Substitutions in a minibinder against an Emticicia Uma2 family endonuclease

The target is a Uma2 family endonuclease from Emticicia: MVMTTEKWTYSDMLAKLPAESRYEIRNYNLIDMPSPTEKHQELQFKLTLLLGNHIVANKLGKFYQAPFDVILDEGNTVQPDLLFVSNENKEIIKERGVFGAPDLMIEIVSKGSIIRDYVEKKEDYEKFGIKEYWIIDPQNKFIQIFSLESNKYKPYSSADGEESLSVKSIVLTGFELQWSDLFE

The starting binder is: MADDDSERLSDRYFRFLLREFEEAKDDGDDEDVEAYYYLALQFNRDMKGTFKLDDFFDDFDFRR

Predicted starting complex, target first:
Amino acid sequence: MVMTTEKWTYSDMLAKLPAESRYEIRNYNLIDMPSPTEKHQELQFKLTLLLGNHIVANKLGKFYQAPFDVILDEGNTVQPDLLFVSNENKEIIKERGVFGAPDLMIEIVSKGSIIRDYVEKKEDYEKFGIKEYWIIDPQNKFIQIFSLESNKYKPYSSADGEESLSVKSIVLTGFELQWSDLFE
Amino acid sequence: MADDDSERLSDRYFRFLLREFEEAKDDGDDEDVEAYYYLALQFNRDMKGTFKLDDFFDDFDFRR
Repeated sequence: MVMTTEKWTYSDMLAKLPAESRYEIRNYNLIDMPSPTEKHQELQFKLTLLLGNHIVANKLGKFYQAPFDVILDEGNTVQPDLLFVSNENKEIIKERGVFGAPDLMIEIVSKGSIIRDYVEKKEDYEKFGIKEYWIIDPQNKFIQIFSLESNKYKPYSSADGEESLSVKSIVLTGFELQWSDLFE
Repeated sequence: MADDDSERLSDRYFRFLLREFEEAKDDGDDEDVEAYYYLALQFNRDMKGTFKLDDFFDDFDFRR
């Protein structure tokens, strides 16, 4: 018996999968994305309103929500819950997706994605040079922001509703998000 | 950005990981226990061994 492992590139996704596919690729491995829960949808909507209003009002750049592909290289394609591309970086935006490193990526954690979001995506986004990474954790009611310093992610801002009540962004100039805006 | 510094934010994140590990253990969620333990190991490696993991995890015995 011969066992083979199929390698996936972004080109393979385009050729073999439906145009509205909900898959990611990590190091040439296809990853099936679970359907979002009601809580995930609620948080994504709140974040879109709060961040979108700020970005539009201040003309900071382009903001997108999933589904929308971010092609980091041929073997790494992700669909972050939310992403921001600054005005100076807009050339990476194409009709089918973002081809390169956005300035900000946001993931809303689900129960089955702790390692994926806290470890794998953090490592990958650091490697590909995404300047700021937000983890929104509804199970723990926690917000963690990492910023890229000397090619390494460092904790930059966090909120838990007790020790800290808000977070700030480097990339989204002037933006402050209250913990209570997401977690009532 | 005078309200938070790098060491304080790193300590806060590490304490979050420890808290969630403990909570998962109390809830009997073995998958989450393993995940947060791995996260603490990974973060401490990134921080060049700043945190003494043996002091925090030697007290937790899943089996006894």

Nothing here was measured: all structures and outcomes are computed predictions.

The first mutant combines S10M and R12Y in the binder's first helix, and its predicted affinity is lower than that of the starting design. S10 only grazes target P155, whereas R12 hydrogen-bonds to target S158 and lies against target E163, forming a salt bridge. The mutant cannot be placed reliably on the target, so its contacts are unknown. The start remains the incumbent, the best design so far and the parent of the next mutant.

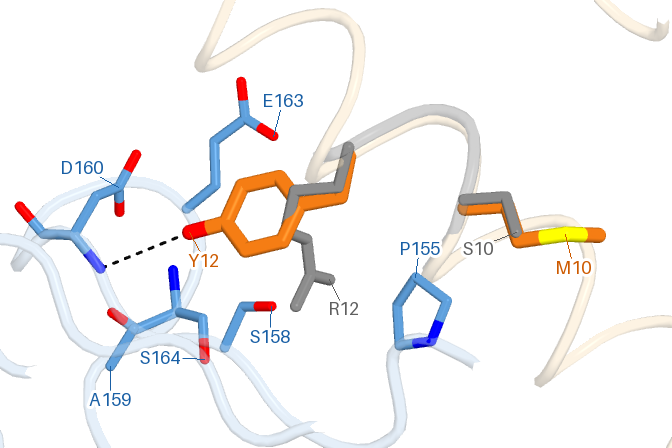
R12Y and S10M near target P155, S158 and E163, with old side chains gray, new ones orange and target residues blue. Each close-up shows one of several predicted models, with close polar atoms joined by dashes; some don't hold up in repeat predictions, and the text doesn't count them.

When Y13I and R15Y are introduced into the incumbent, predicted binding weakens. In the first helix, Y13 rests against target Y118, Q144 and F146, while R15 pairs with target E163. No dependable arrangement emerges for the mutant, and losing either the ring at 13 or the charge at 15 could be responsible.

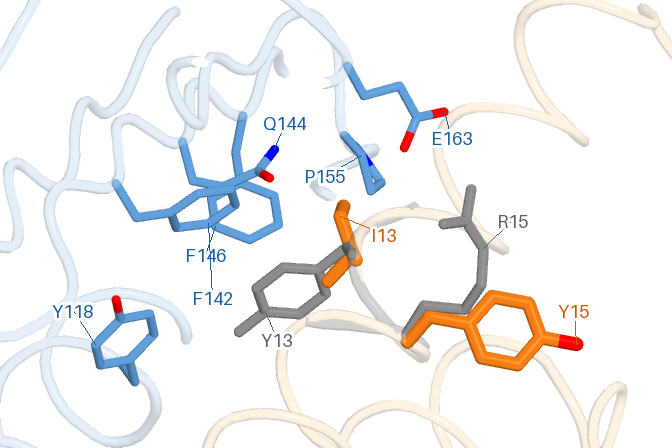
Y13I and R15Y, overlaid on the earlier design's pose, near target Y118, Q144, F146 and E163.

R12Y alone is predicted to destabilize the complex, so it does harm even without S10M. The new contacts are uncertain, but a bulky, rigid tyrosine may fit poorly where arginine meets the polar side chains of target S158 and E163. R12 stays.

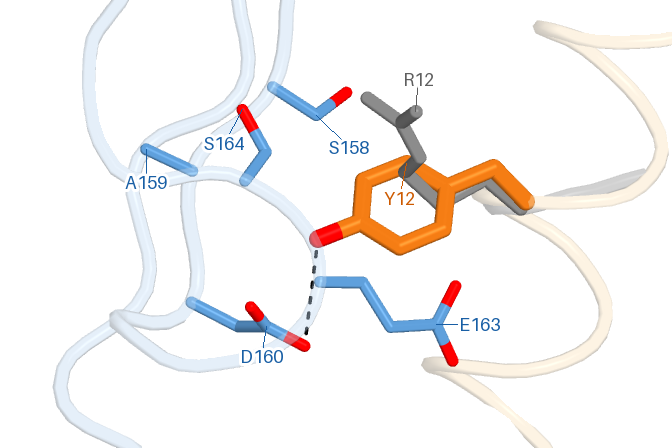
R12Y beside target S158, D160 and E163.

With A35Y and Y38F in the second helix, computed affinity falls below the incumbent's. A35 sits against target I114 and I115, and Y38 against target I115 and V119. The mutant's placement is unresolved. Tyrosine may crowd a space suited to alanine's methyl group, although removing the hydroxyl at 38 could also matter.

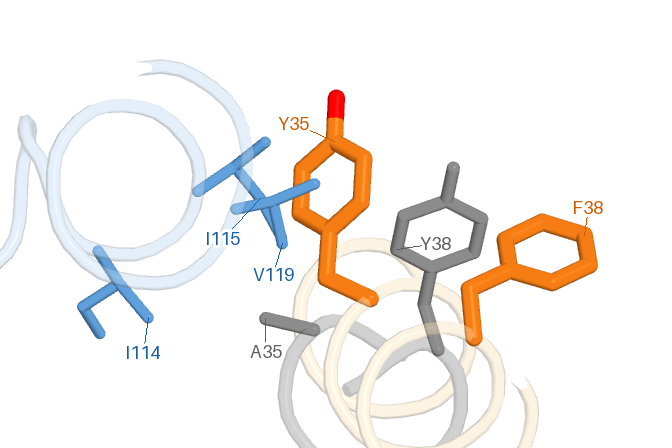
A35Y and Y38F beside target I114, I115 and V119.

Introducing Y13L and Y38R weakens modelled binding and leaves the binder's position in doubt. Leucine removes the ring that meets target Y118 and F146, while arginine brings a charge to a position facing the nonpolar target I115 and V119. Either could spoil the packing.

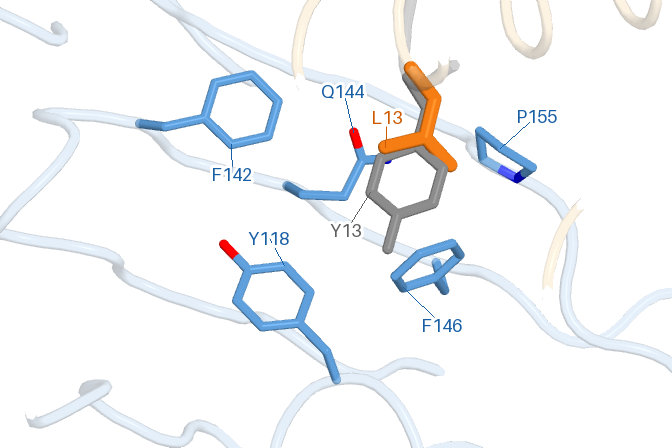
Y13L, overlaid on the earlier design's pose, near target Y118, Q144 and F146.

The expected outcome of R12Q with F16V is a less stable complex. In the first helix, F16 lies against target Y118, N140 and F142, a surface that the smaller valine probably cannot cover. Glutamine, meanwhile, cannot keep the salt bridge from R12 to target E163. No trustworthy structure results, and the start is still the incumbent.

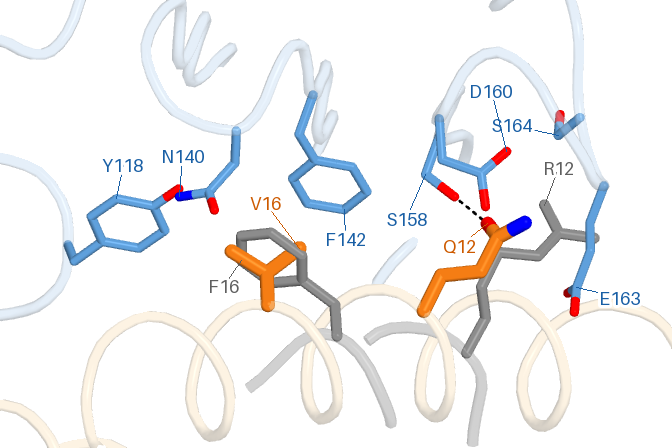
R12Q and F16V near target Y118, N140, F142 and E163.

The Y36W mutant has higher predicted affinity than the incumbent. In the second helix, Y36 touches target I114 and hydrogen-bonds to target N140. Tryptophan gives up that bond, keeps the I114 contact and also reaches target Y118. Its larger ring system seems to bury enough nonpolar surface to repay the lost bond. Y36W is carried forward.

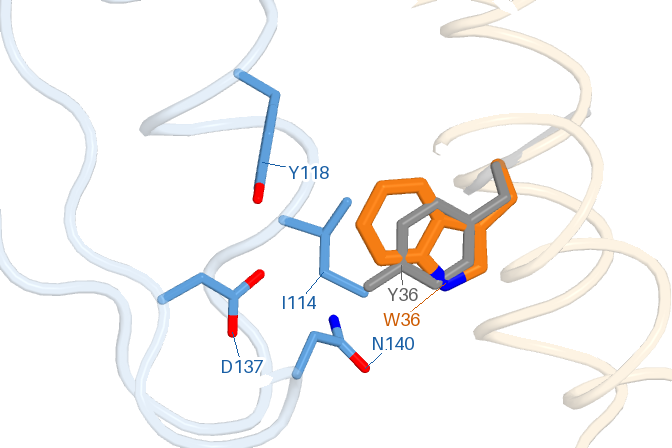
Y36W among target I114, Y118, D137 and N140.

When R15L and W36F enter this new incumbent, predicted binding is greatly weakened, and no clear binding position remains. Leucine cannot form the salt bridge that R15 makes with target E163. Phenylalanine, though still aromatic, may be too small to span target I114 and Y118 as W36 does. The two effects cannot be separated.

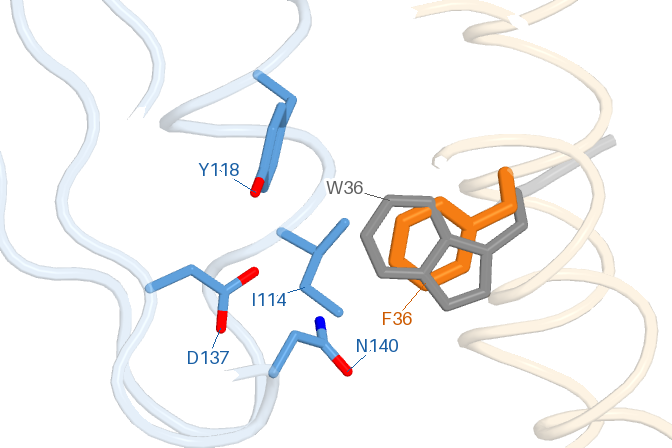
W36F near target I114 and Y118.

R12I with Y13R strongly destabilizes the modelled complex. With W36 present, Y13 nestles among target Y118, F142, Q144, F146 and P155. Arginine would put a charge into this largely nonpolar patch, while isoleucine cannot make the polar links from R12 to target S158 and E163. The mutant has no reliable placement, and the incumbent keeps R12 and Y13.

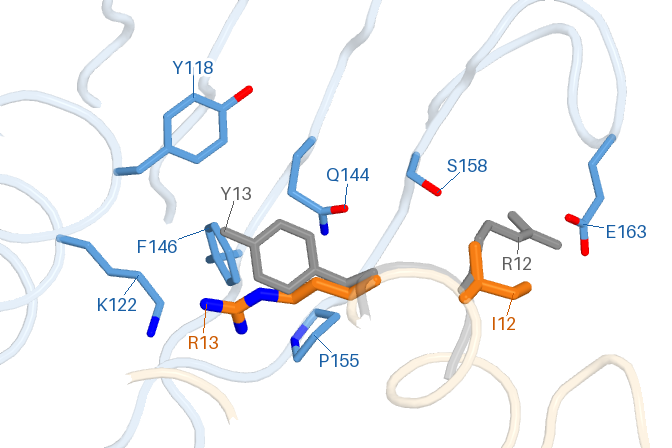
Y13R and R12I, overlaid on the earlier design's pose, near target Y118, F146, S158 and E163.

The D46R mutant has far lower computed affinity than the incumbent. D46, in the second helix, forms a salt bridge with target K122, and arginine reverses its charge. The mutant's contacts are unknown, but replacing attraction with repulsion is the natural inference. Because this substitution comes alone, the loss can be assigned to it.

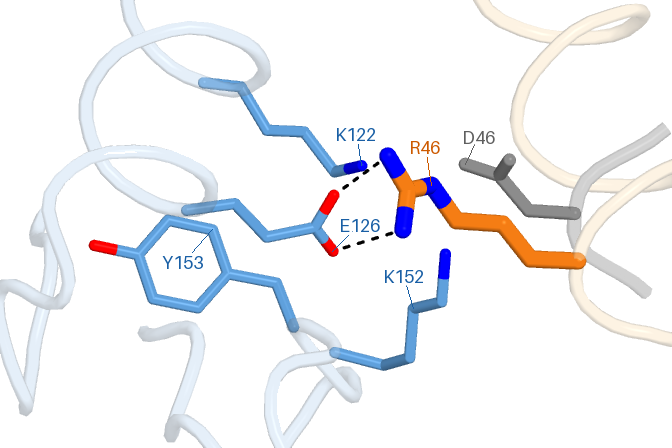
D46R near target K122, E126 and K152.

Introducing Y13N and E20N sharply weakens predicted binding. The small, polar asparagine offers little to replace the ring of Y13. E20, also in the first helix, touches and hydrogen-bonds to target N140, and a shorter side chain might not keep that bond. Without a credible mutant structure, both explanations are tentative.

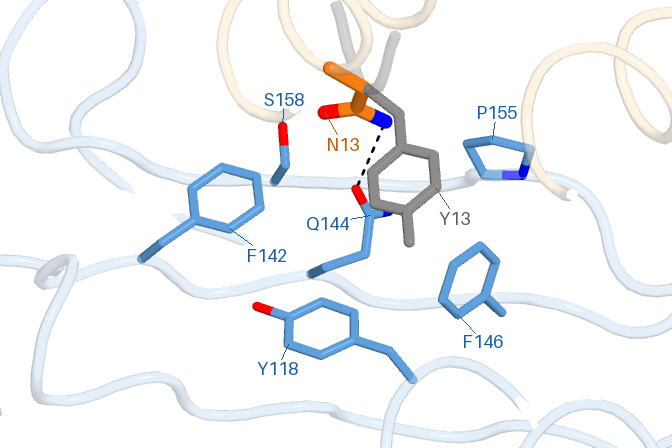
Y13N among target Y118, F142, Q144 and F146.

Y13L with E20T is predicted to destabilize the complex. L13 still meets target F142, Q144 and F146 but loses target Y118 and P155. T20 touches target N140 without the hydrogen bond. Binder L9 gains a contact with target S157, apparently too little to compensate, and the incumbent stands.

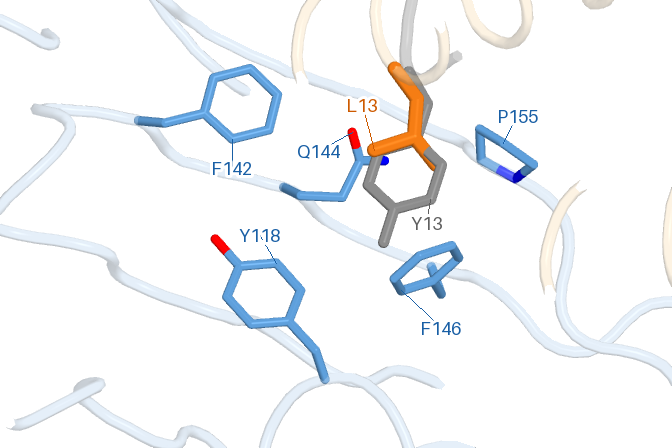
Y13L among target Y118, F142, F146 and P155.

For Y13H with D32N, expected affinity is far below the incumbent's, and the bound arrangement is uncertain. D32, in the second helix, only brushes target I114 in the incumbent. Suspicion therefore falls on the smaller, more polar ring at 13, though the lost charge at 32 may contribute.

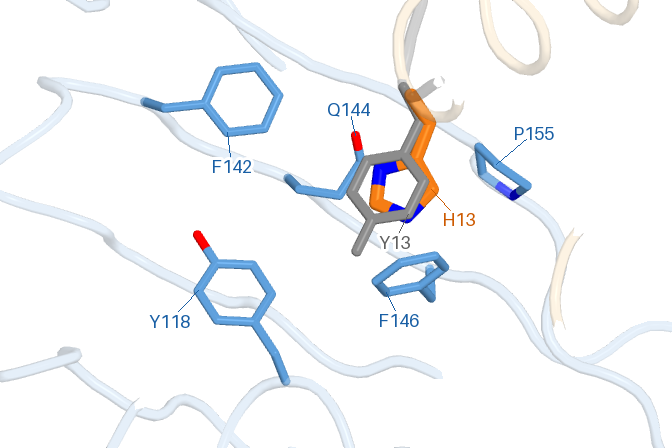
Y13H near target Y118, F142 and F146.

When S6L and E20Q are introduced into the first helix, predicted binding improves. S6 has no consistent partner, whereas L6 leans on target K154, whose side chain offers a stretch of hydrocarbon. Q20 drops the charge of glutamate but keeps its length, its packing and its hydrogen bond to target N140. Binder L9 also picks up target S157. The added packing may explain the gain, but neither substitution is tested alone. Both are carried forward.

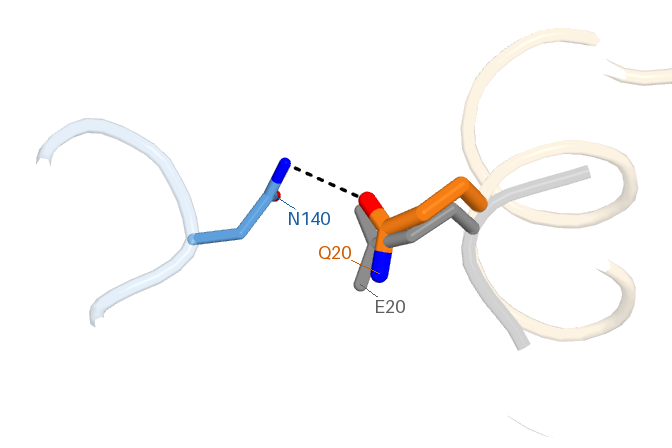
E20Q beside target N140.

F16Y with L39V stabilizes the computed complex. Y16 preserves the ring's contacts with target Y118, N140 and F142 and adds hydrogen bonds to target Y118 and D137. In the second helix, V39 meets target Y118 and V119 as leucine does.

Elsewhere, binder Y38 and Q42 gain packing against target I115 and V119, respectively. Binder L9 leaves target S157, and the hydrogen bonds from R12 to target S158 and from Q42 to target E123 disappear. A hydroxyl that finds partners without displacing the ring is a plausible source of the gain, though L39V may share in it. Both substitutions join the incumbent.

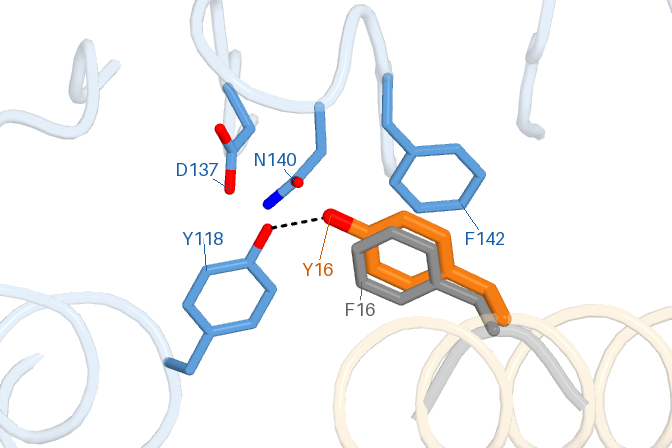
F16Y among target Y118, D137, N140 and F142.

The mutant carrying F21W and R63N has about the same predicted affinity as the incumbent. Binder position 21 is in the first helix and 63 in a loop near the chain's end. Neither holds a lasting contact with the target before or after, which probably explains the indifference. Neither substitution is kept.

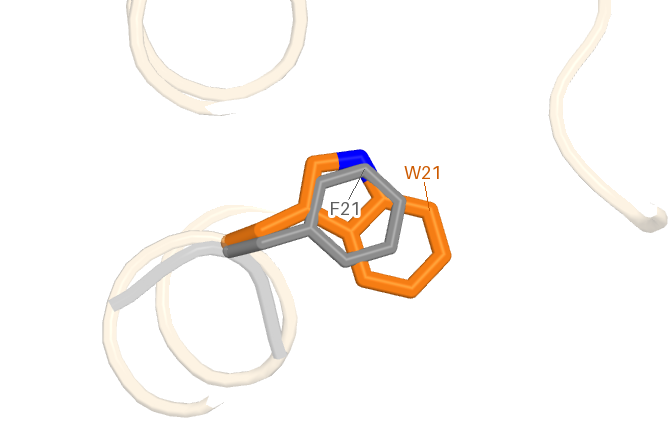
F21W, with no target residue close enough to be drawn.

Introducing R12H and Q42E leaves modelled binding essentially unchanged. H12 loses the salt bridge to target E163 but still touches it, adds packing against target F142 and D160, and hydrogen-bonds to target S158 and D160. E42 rests on target V119 just as Q42 does. The new histidine contacts may offset the lost charge pair, suggesting that arginine is not the only option here. The incumbent is retained.

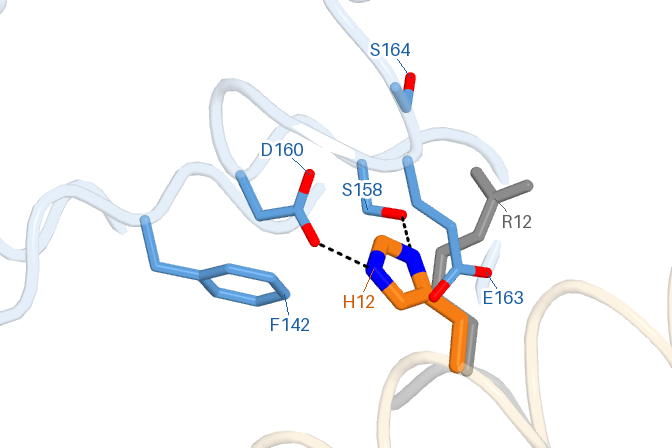
R12H among target F142, S158, D160 and E163.

The best design overall carries S6L, F16Y, E20Q, Y36W and L39V. It is predicted to bind far better than the start, with a confidently modelled interface.

Its sequence is: MADDDLERLSDRYFRYLLRQFEEAKDDGDDEDVEAWYYVALQFNRDMKGTFKLDDFFDDFDFRR

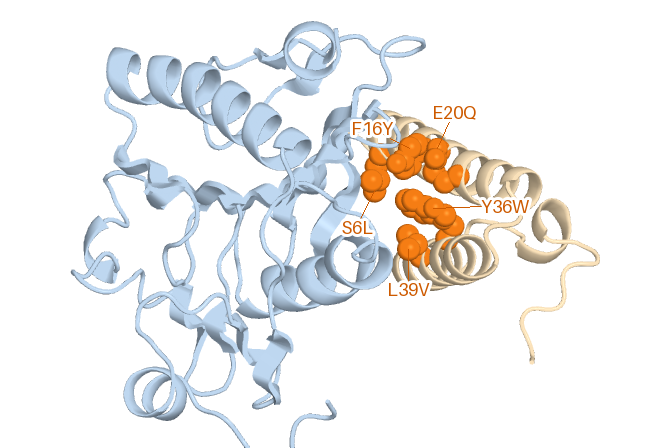
The whole final complex, with the target pale blue, the binder pale orange and side chains that differ from the start as orange spheres.

The predictions favor a binder that gathers aromatic rings around target Y118. Tyrosine at 13 also covers target F142 and F146, tyrosine at 16 hydrogen-bonds to target D137, and tryptophan at 36 extends to target I114. Of the gains, only that of W36 is isolated. Around this core, the favored binder places A35, Y38 and V39 along the target helix bearing I114, I115 and V119, and leucines at 6 and 9 against target K154 to Y156.

For polar contacts, the predictions favor aspartate at binder position 46 opposite target K122, glutamine at 20 bonding to target N140, and arginine or perhaps histidine at 12 near target E163. They argue directly against arginine at 46 and tyrosine at 12. Less certainly, since the evidence comes from paired substitutions, they discourage replacing Y13, shrinking the side chains at 16 or 36, enlarging A35 or putting a positive charge at 38.